# Ranking nanobody mutants against a globin

Target (globin): MQEPNAKTPFEWIGGEPVIRSMVDRFYDLMDLEPGYAALRAAHGSSLDKARDHLFWFLCGWMGGPDYFVERFGHPRLRARHMPFKIGILERDQWLACMDQSMGDTGIDPVLRERLKTSFFQTADWMRNVGA

Starting binder (nanobody, VHH): QGQLVESGGGLVQPGGSLRLSCADAGSTGNIISIGWYRQAPGKERELVARIYLGVHIMYADFVKGRFTISRDNAKSTLYLQMNSLKPEDTAMYYCAKKLLFSDSGTYLYWGQGTRVTVSA

Predicted complex (target, then binder):
């Protein structure tokens, strides 16, 4: 299998449409699956803002348009809106839910495994900062 | 924090090898990308190799298997193993990183560089 050495994860995953689909599935699963109940409870009654915030974050995080910085560029505001500011149980559910979403939306298996590692590293860092 | 310190440069014969090191303060989870760049006299600074999101490795076309980038997360140290060196590889080599979050508001950091000279 050949992997493009010059492509960012954003380009590899298929850009904005695929990231949007993955984010939408992630939040659909959060509403539907009992295994993600603690994660769901950490959100407000509507997931609409969370959907947009995570989409913006992932685009820039993967090497695409830096929408999160454009909207939350002030350092203090950016820290407040980061998606991984959650407790240990909610983080574990987040990672499992995102992994299931990547599978459901057909993310390239090689990229999926790399993103699982990256998500854990970033989520672990943010949890430790917040704890 | 955002500090980068390169080492390992020097004079080497064509066909030789060097290993560059970059001490990188900070957590892997806060590093969007970290990599090596080089600048030869009279030329623009160019990418050599980069690790994106801790796992995705990118190399410039001219590297083509001669160099290997790696990171020891426990030591917070980035490496560039350079083999089969050519005179064209003579340059100042820099490490650089882009952060997700920074208290200072500065997200892109550069080291001061280490010199590599490849000559007979």
């Amino acid at each position: 299998m050949q992997e493009p050495n010059a492509k960012t994860p954003f380009e590899w995953i298929g850009g904005e449409p695929v990231i949007r689909s993955m984010v939408d599935r992630f939040y659909d699963l959060m509403d539907l699956e009992p295994g993600y109940a603690a994660l769901r409870a950490a959100h407000g009654s509507s997931l609409d803002k969370a959907r947009d915030h995570l989409f913006w974050f992932l685009c820039g995080w993967m090497g695409g348009p830096d929408y999160f910085v454009e909207r939350f560029g002030h350092p203090r505001l950016r820290a407040r809106h980061m998606p991984f500011k959650i407790g240990i149980l909610e983080r574990d559910q987040w990672l499992a839910c995102m992994d299931q979403s990547m599978g459901d939306t057909g993310i390239d298996p090689v990229l999926r495994e790399r993103l699982k590692t990256s998500f854990f590293q970033t989520a672990d860092w943010m949890r430790n900062v917040g704890a | 924090q955002g500090q980068l310190v390169e080492s390992g440069g020097g004079l080497v014969q064509p066909g030789g090898s060097l290993r560059l090191s970059c001490a990188d303060a900070g957590s892997t989870g806060n590093i969007i990308s970290i990599g090596w760049y080089r600048q030869a006299p009279g030329k623009e600074r160019e990418l050599v190799a980069r690790i994106y999101l801790g796992v995705h490795i990118m190399y410039a076309d001219f590297v083509k298997g001669r160099f290997t980038i790696s990171r020891d997360n426990a030591k917070s140290t980035l490496y560039l193993q350079m083999n089969s060196l050519k005179p064209e590889d003579t340059a100042m080599y820099y490490c650089a990183k882009k952060l997700l979050f920074s208290d200072s508001g500065t997200y892109l950091y550069w080291g001061q560089g280490t010199r590599v000279t490849v000559s007979a």

Numbering is sequential along each chain and follows no antibody scheme. The nanobody's CDR2 lies against the globin's N-terminal stretch (Ala6 to Trp12), the region from Trp61 to Gly63, and the helix carrying Arg114 and Ser118. CDR1 meets target Thr122 and Trp125, and CDR3 reaches these as well as target Phe57 and Met82. All structures and outcomes here come from prediction; none has been measured.

## N30G

N30G, in CDR1, ranks far worse than the starting design, which remains the reference (the best design so far). Binder Asn30 rests against target Trp125, whereas the mutant has no reliable pose. Glycine removes the side chain and loosens the backbone, and either change could plausibly unsettle the loop.

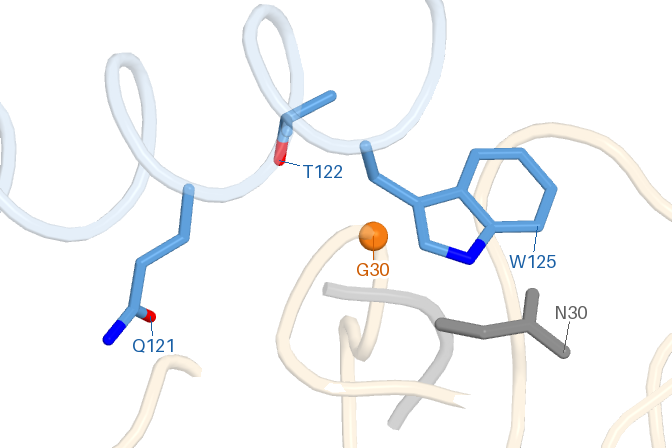
N30G beside target Gln121, Thr122 and Trp125, with the old side chain gray, the new residue orange and the target's residues blue. The close-ups each come from a single predicted structure, whose polar contacts are dashed; only those that persist from model to model count as bonds in the text.

## Y52D and Y107A

Combining Y52D in CDR2 with Y107A in CDR3 is predicted to destabilize the complex severely. Binder Tyr52 lies against target Pro9, Met62 and Gly63 and hydrogen-bonds to the Gly63 backbone, while binder Tyr107 has no consistent contact. The mutant cannot be placed with confidence. Swapping a packed ring for a short, charged group is the likelier cause, but the mutations are not separated.

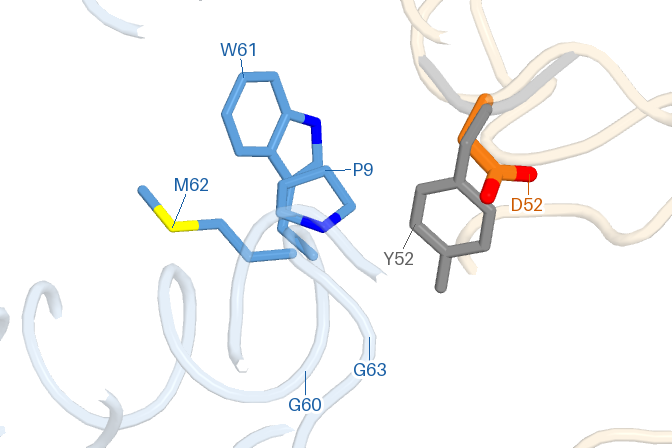
Y52D laid onto the reference pose, near target Pro9, Met62 and Gly63.

## V55Q

The CDR2 mutant V55Q ranks far below the reference. Binder Val55 sits against Arg114 and Thr117 on the target helix, and no convincing pose emerges with glutamine. A longer, polar side chain may fit poorly so close to the helix.

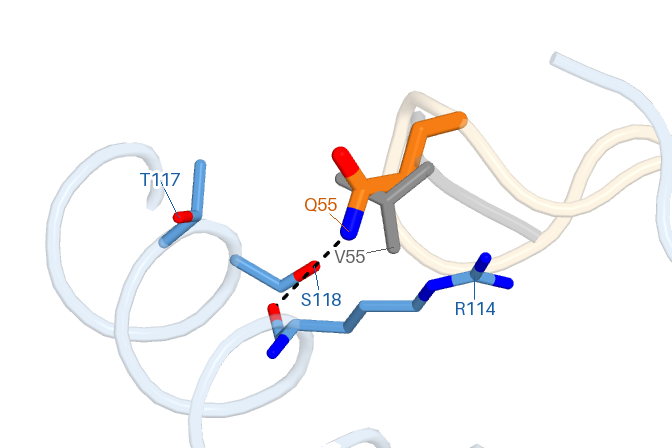
V55Q with target Arg114, Thr117 and Ser118.

## M58N

M58N, in CDR2, ranks better and becomes the reference. Binder Met58 touches target Ala6, Lys7 and Thr8; asparagine keeps only Lys7. Nearby, binder His56 gains a hydrogen bond to the target Ala6 backbone, and binder Tyr52 trades target Met62 for Thr8. The gain may therefore come from how the neighbours settle against the N-terminal loop.

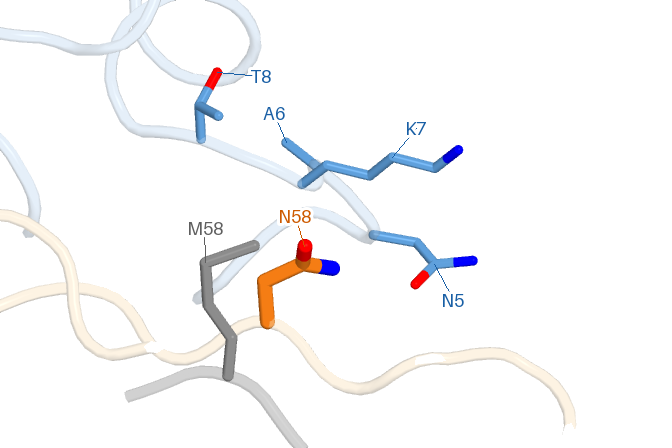
M58N with target Asn5, Ala6, Lys7 and Thr8.

## H56F and N58Y

Together, H56F and N58Y are predicted to stabilize the complex, and both carry forward. Binder His56 contacts target Thr8, Pro9 and Trp12 and bonds to the Ala6 backbone. Phenylalanine gives up that bond but nestles among target Pro9, Trp12, Leu111, Arg114 and Leu115, a largely hydrophobic pocket that should suit a nonpolar ring. Binder Tyr58 spreads from target Lys7 onto Asn5 and Ala6.

The pose also shifts. Binder Asn30, Arg50 and Tyr52 gain hydrogen bonds to target Thr122, the Lys7 backbone and the Trp61 backbone, respectively. Losses include binder Gly29's bond to target Thr122 and binder Lys98's salt bridge to target Asp66. Neither mutation can take sole credit.

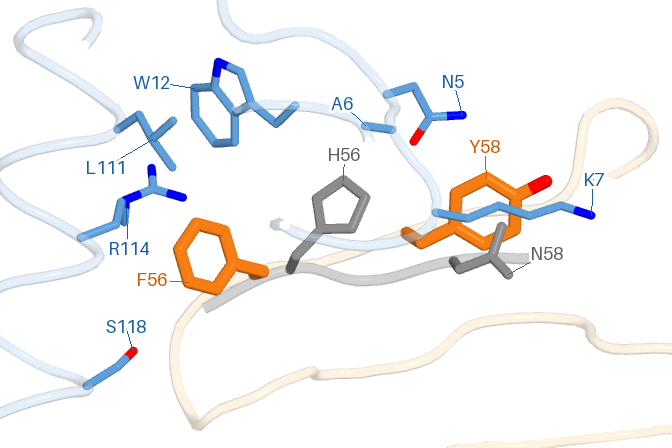
H56F and N58Y with target Asn5, Lys7, Trp12, Leu111 and Arg114.

## F56Y and Y58L

With F56Y and Y58L, the design ranks far worse. The reference has binder Phe56 in the pocket and Tyr58 along target Asn5 to Lys7, but the mutant finds no dependable pose. Burying a hydroxyl could be costly, as could losing the ring at position 58; this pair cannot tell us which.

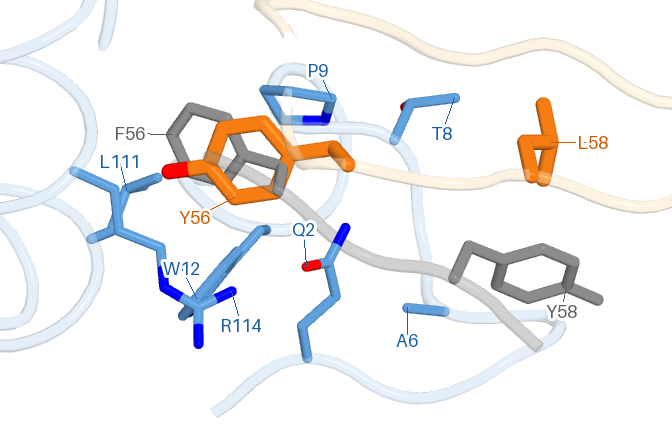
F56Y and Y58L with target Ala6, Pro9, Trp12 and Leu111.

## F56E

F56E alone is predicted to destabilize the complex greatly. Its pose is too uncertain to read contacts from. Glutamate presumably sacrifices the ring's packing and puts a charge beside target Trp12, Leu111 and Leu115, a cost that nearby Arg114 apparently does not offset.

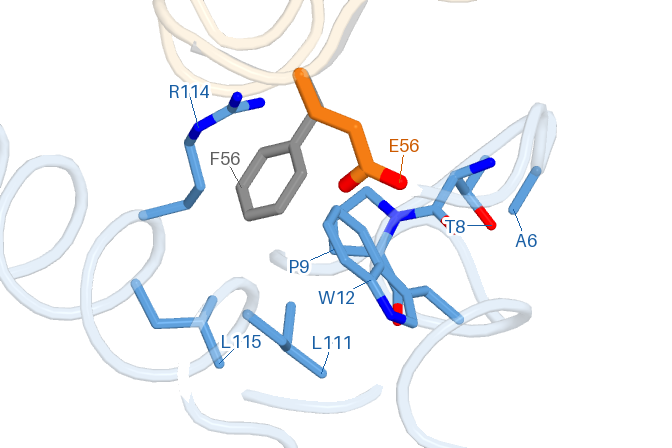
F56E laid onto the reference pose, among target Pro9, Trp12, Leu111, Arg114 and Leu115.

## N30S and G54H

N30S in CDR1 with G54H in CDR2 ranks about level, so the reference stands. Binder Ser30 still touches target Trp125 but lacks asparagine's hydrogen bond to Thr122. Binder His54 leans on target Gln121, which glycine only grazes, and binder Ser104 loses its packing against target Arg78. The mutations may each be neutral, or they may cancel.

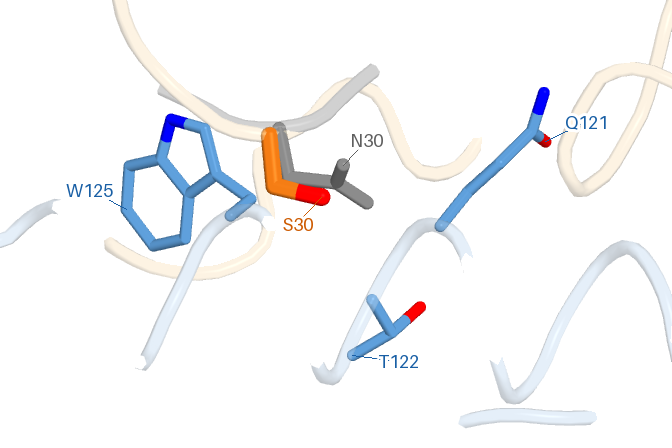
N30S with target Gln121, Thr122 and Trp125.

## Y52I and L53V

The CDR2 pair Y52I and L53V ranks much worse. Binder Ile52 keeps tyrosine's packing partners and adds target Thr8, but has no hydroxyl to bond with the Trp61 and Gly63 backbone. Binder Val53 retains leucine's contacts with target Trp61 and Ser118. The pose moves, and binder Asn30 and Arg50 lose their hydrogen bonds, although binder Lys98 regains its salt bridge. The lost hydrogen bonds are a plausible cause, but valine may contribute too.

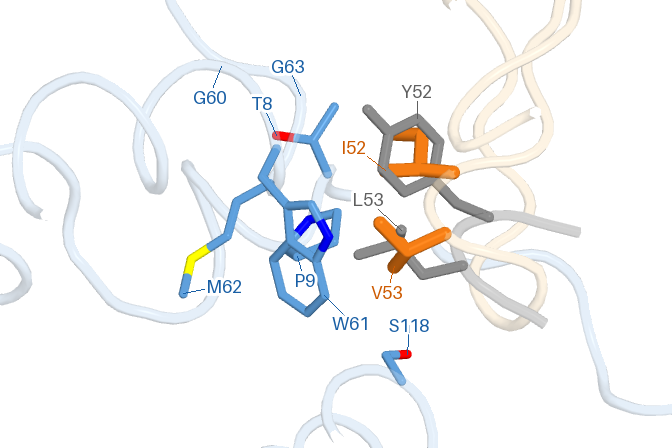
Y52I and L53V with target Pro9, Trp61, Gly63 and Ser118.

## N30L

N30L is predicted to stabilize the complex and joins the reference. Leucine replaces the hydrogen bond to target Thr122 with packing against that residue, and stays on target Trp125. Taken with the glycine and serine mutants, this suggests that side-chain contact matters more here than the hydrogen bond.

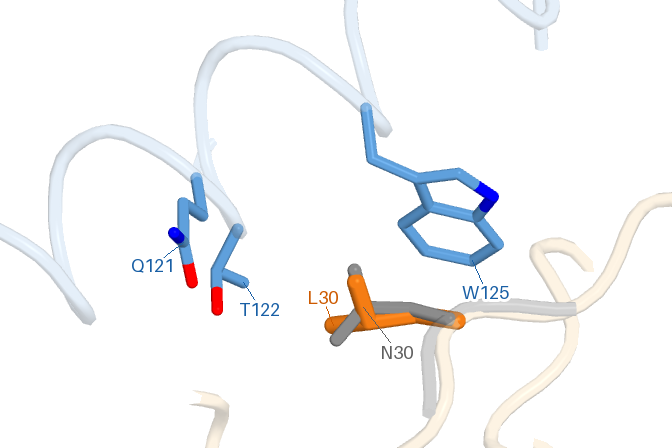
N30L with target Gln121, Thr122 and Trp125.

## Y58D and S104I

Pairing Y58D in CDR2 with S104I in CDR3 gives a far worse rank. Binder Asp58 touches only target Lys7, where tyrosine also covers Asn5 and Ala6. Binder Ile104 keeps the backbone hydrogen bond to target Arg78 but loses serine's packing there. Reduced contact at binder position 58 is an incomplete explanation, since asparagine also touches only Lys7 yet outranks methionine. The new charge or isoleucine's bulk may be responsible.

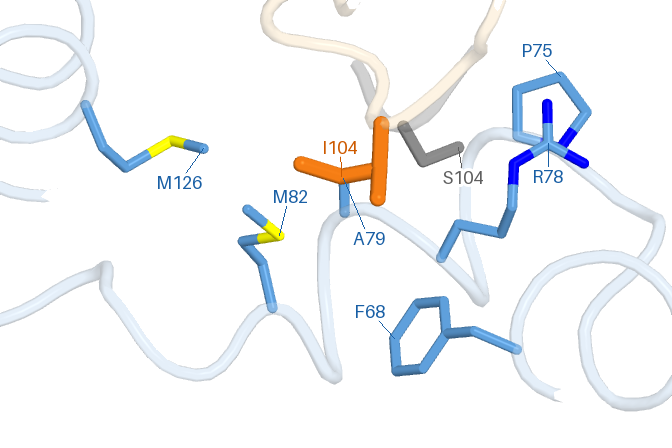
S104I with target Phe68, Arg78, Ala79 and Met82.

## S104G and T106M

The CDR3 mutant carrying S104G and T106M ranks better, and both mutations are kept. Binder Gly104 gives up serine's hydrogen bond and packing with target Arg78 and only brushes the surface. Binder Met106 reaches target Gly60, whereas threonine just skims Asp66. Binder Thr28 also loses a backbone bond to target Trp125. Methionine's reach or glycine's flexibility may outweigh these losses, but neither is tested alone.

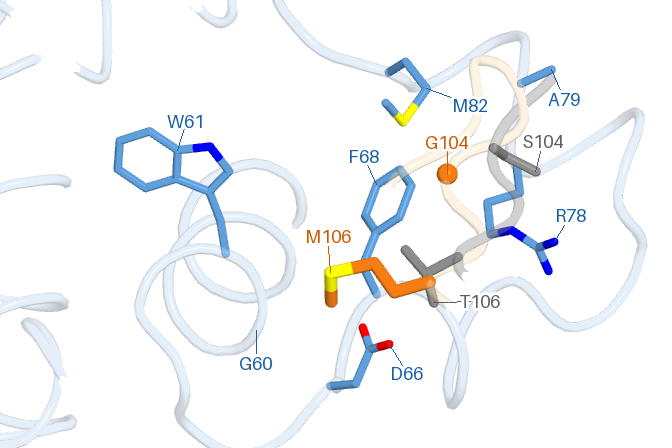
S104G and T106M with target Gly60, Asp66, Phe68 and Arg78.

## L53A

L53A ranks worse than the reference. Binder Leu53 fits against target Trp61 and Ser118, and its backbone bonds to Ser118; alanine hardly reaches the target. Neighbouring binder Tyr52 also loses its hydrogen bonds to target Gly60 and Trp61. Despite some new packing elsewhere, leucine appears useful both for filling space and for positioning that tyrosine.

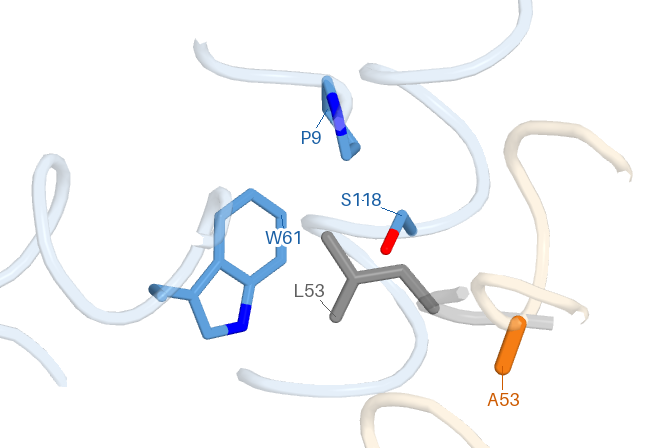
L53A with target Pro9, Trp61 and Ser118.

## Y52V and L53I

A large destabilization is predicted for Y52V with L53I. Binder Val52 touches only target Pro9, losing all of tyrosine's contacts from Gly60 to Gly63. Binder Ile53 preserves leucine's contacts and adds target Pro9, so position 52 is the likelier source of the drop. New CDR3 contacts, including binder Tyr107 with target Arg78, do not compensate.

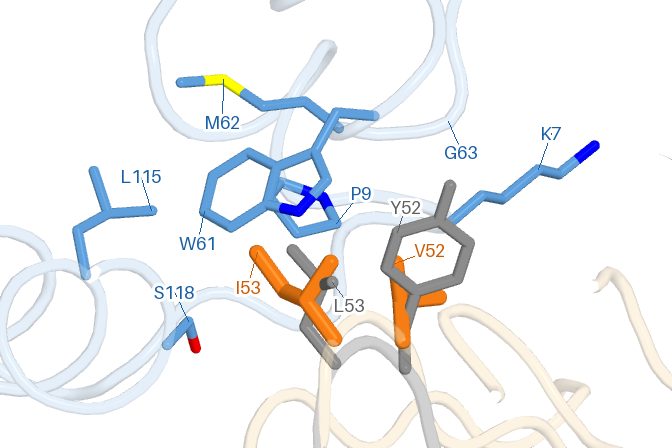
Y52V and L53I with target Pro9, Trp61, Gly63 and Ser118.

## L53F

The L53F mutant ranks worse. Phenylalanine still contacts target Trp61 and Ser118, but the backbone bond to Ser118 disappears. Binder Tyr52 loses its bond to target Gly60 and binder Val55 leaves target Thr117, though CDR3 gains contacts. The ring may be too bulky for CDR2 to sit as before.

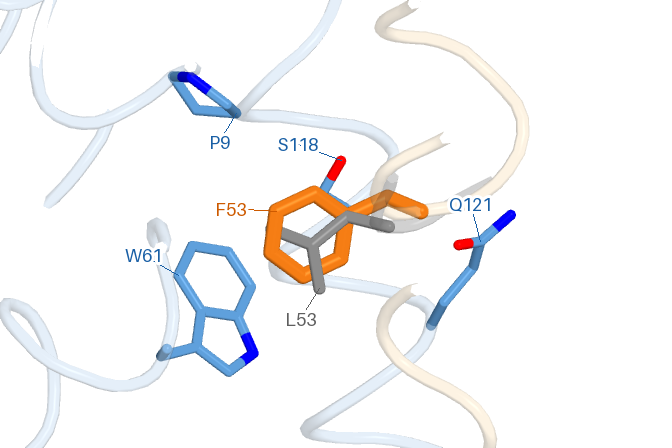
L53F with target Pro9, Trp61, Ser118 and Gln121.

## D103G

D103G, in CDR3, leaves the rank essentially unchanged and is not adopted. Binder Asp103 forms both a salt bridge and a backbone hydrogen bond with target Arg78; glycine keeps only the latter. The salt bridge seems to add little, perhaps because water competes for both charges.

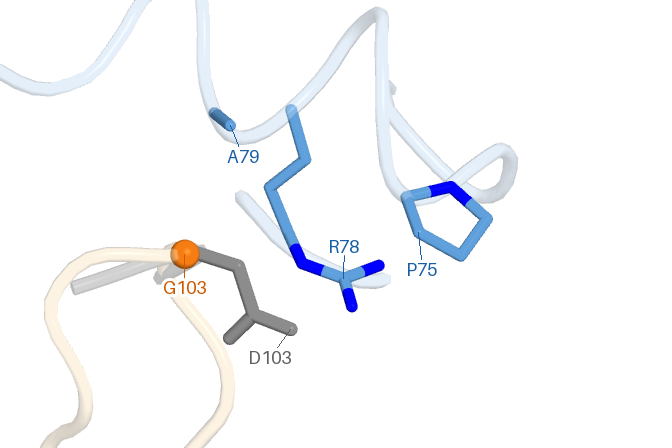
D103G with target Pro75, Arg78 and Ala79.

## The design with N30L, H56F, M58Y, S104G and T106M

The best design overall carries these five mutations, with position 58 reached by way of asparagine. It ranks far better than the start, and its interface is predicted with confidence.

Final sequence: QGQLVESGGGLVQPGGSLRLSCADAGSTGLIISIGWYRQAPGKERELVARIYLGVFIYYADFVKGRFTISRDNAKSTLYLQMNSLKPEDTAMYYCAKKLLFSDGGMYLYWGQGTRVTVSA

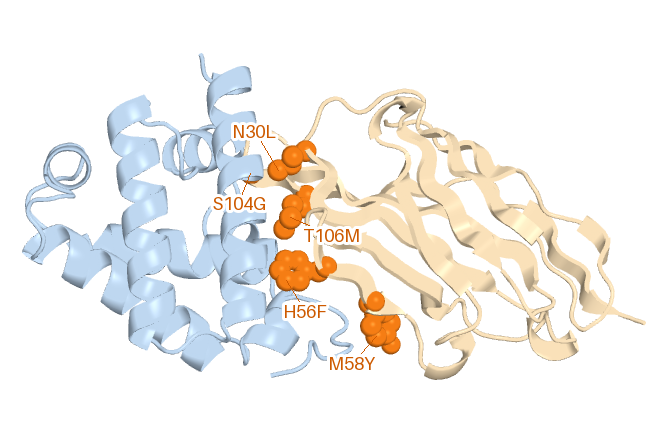
The final complex, with the target pale blue, the binder pale orange and the side chains that differ from the start as orange spheres.

## What this globin wants from a binder

The predictions favor an interface centred on CDR2. Binder Tyr52 offers a ring and a hydroxyl to the target's Gly60 to Gly63 stretch, and binder Phe56 fills the pocket by target Trp12 and Leu115. Between them, leucine is preferred to alanine or phenylalanine at 53, and valine to glutamine at 55. Binder Tyr58 covers the target's N-terminal loop, though its own contribution is not isolated.

Beyond CDR2, the predictions favor leucine at binder position 30, against target Thr122 and Trp125, and binder Gly104 paired with Met106. Binder Leu100 contacts target Phe57 and Trp125 but is never varied, while the charge at binder position 103 looks dispensable.

They argue against glycine at binder position 30 and glutamate at 56. Every mutant replacing Tyr52 or Tyr58 also ranks far worse, always alongside a second mutation, so keeping both rings is the cautious choice.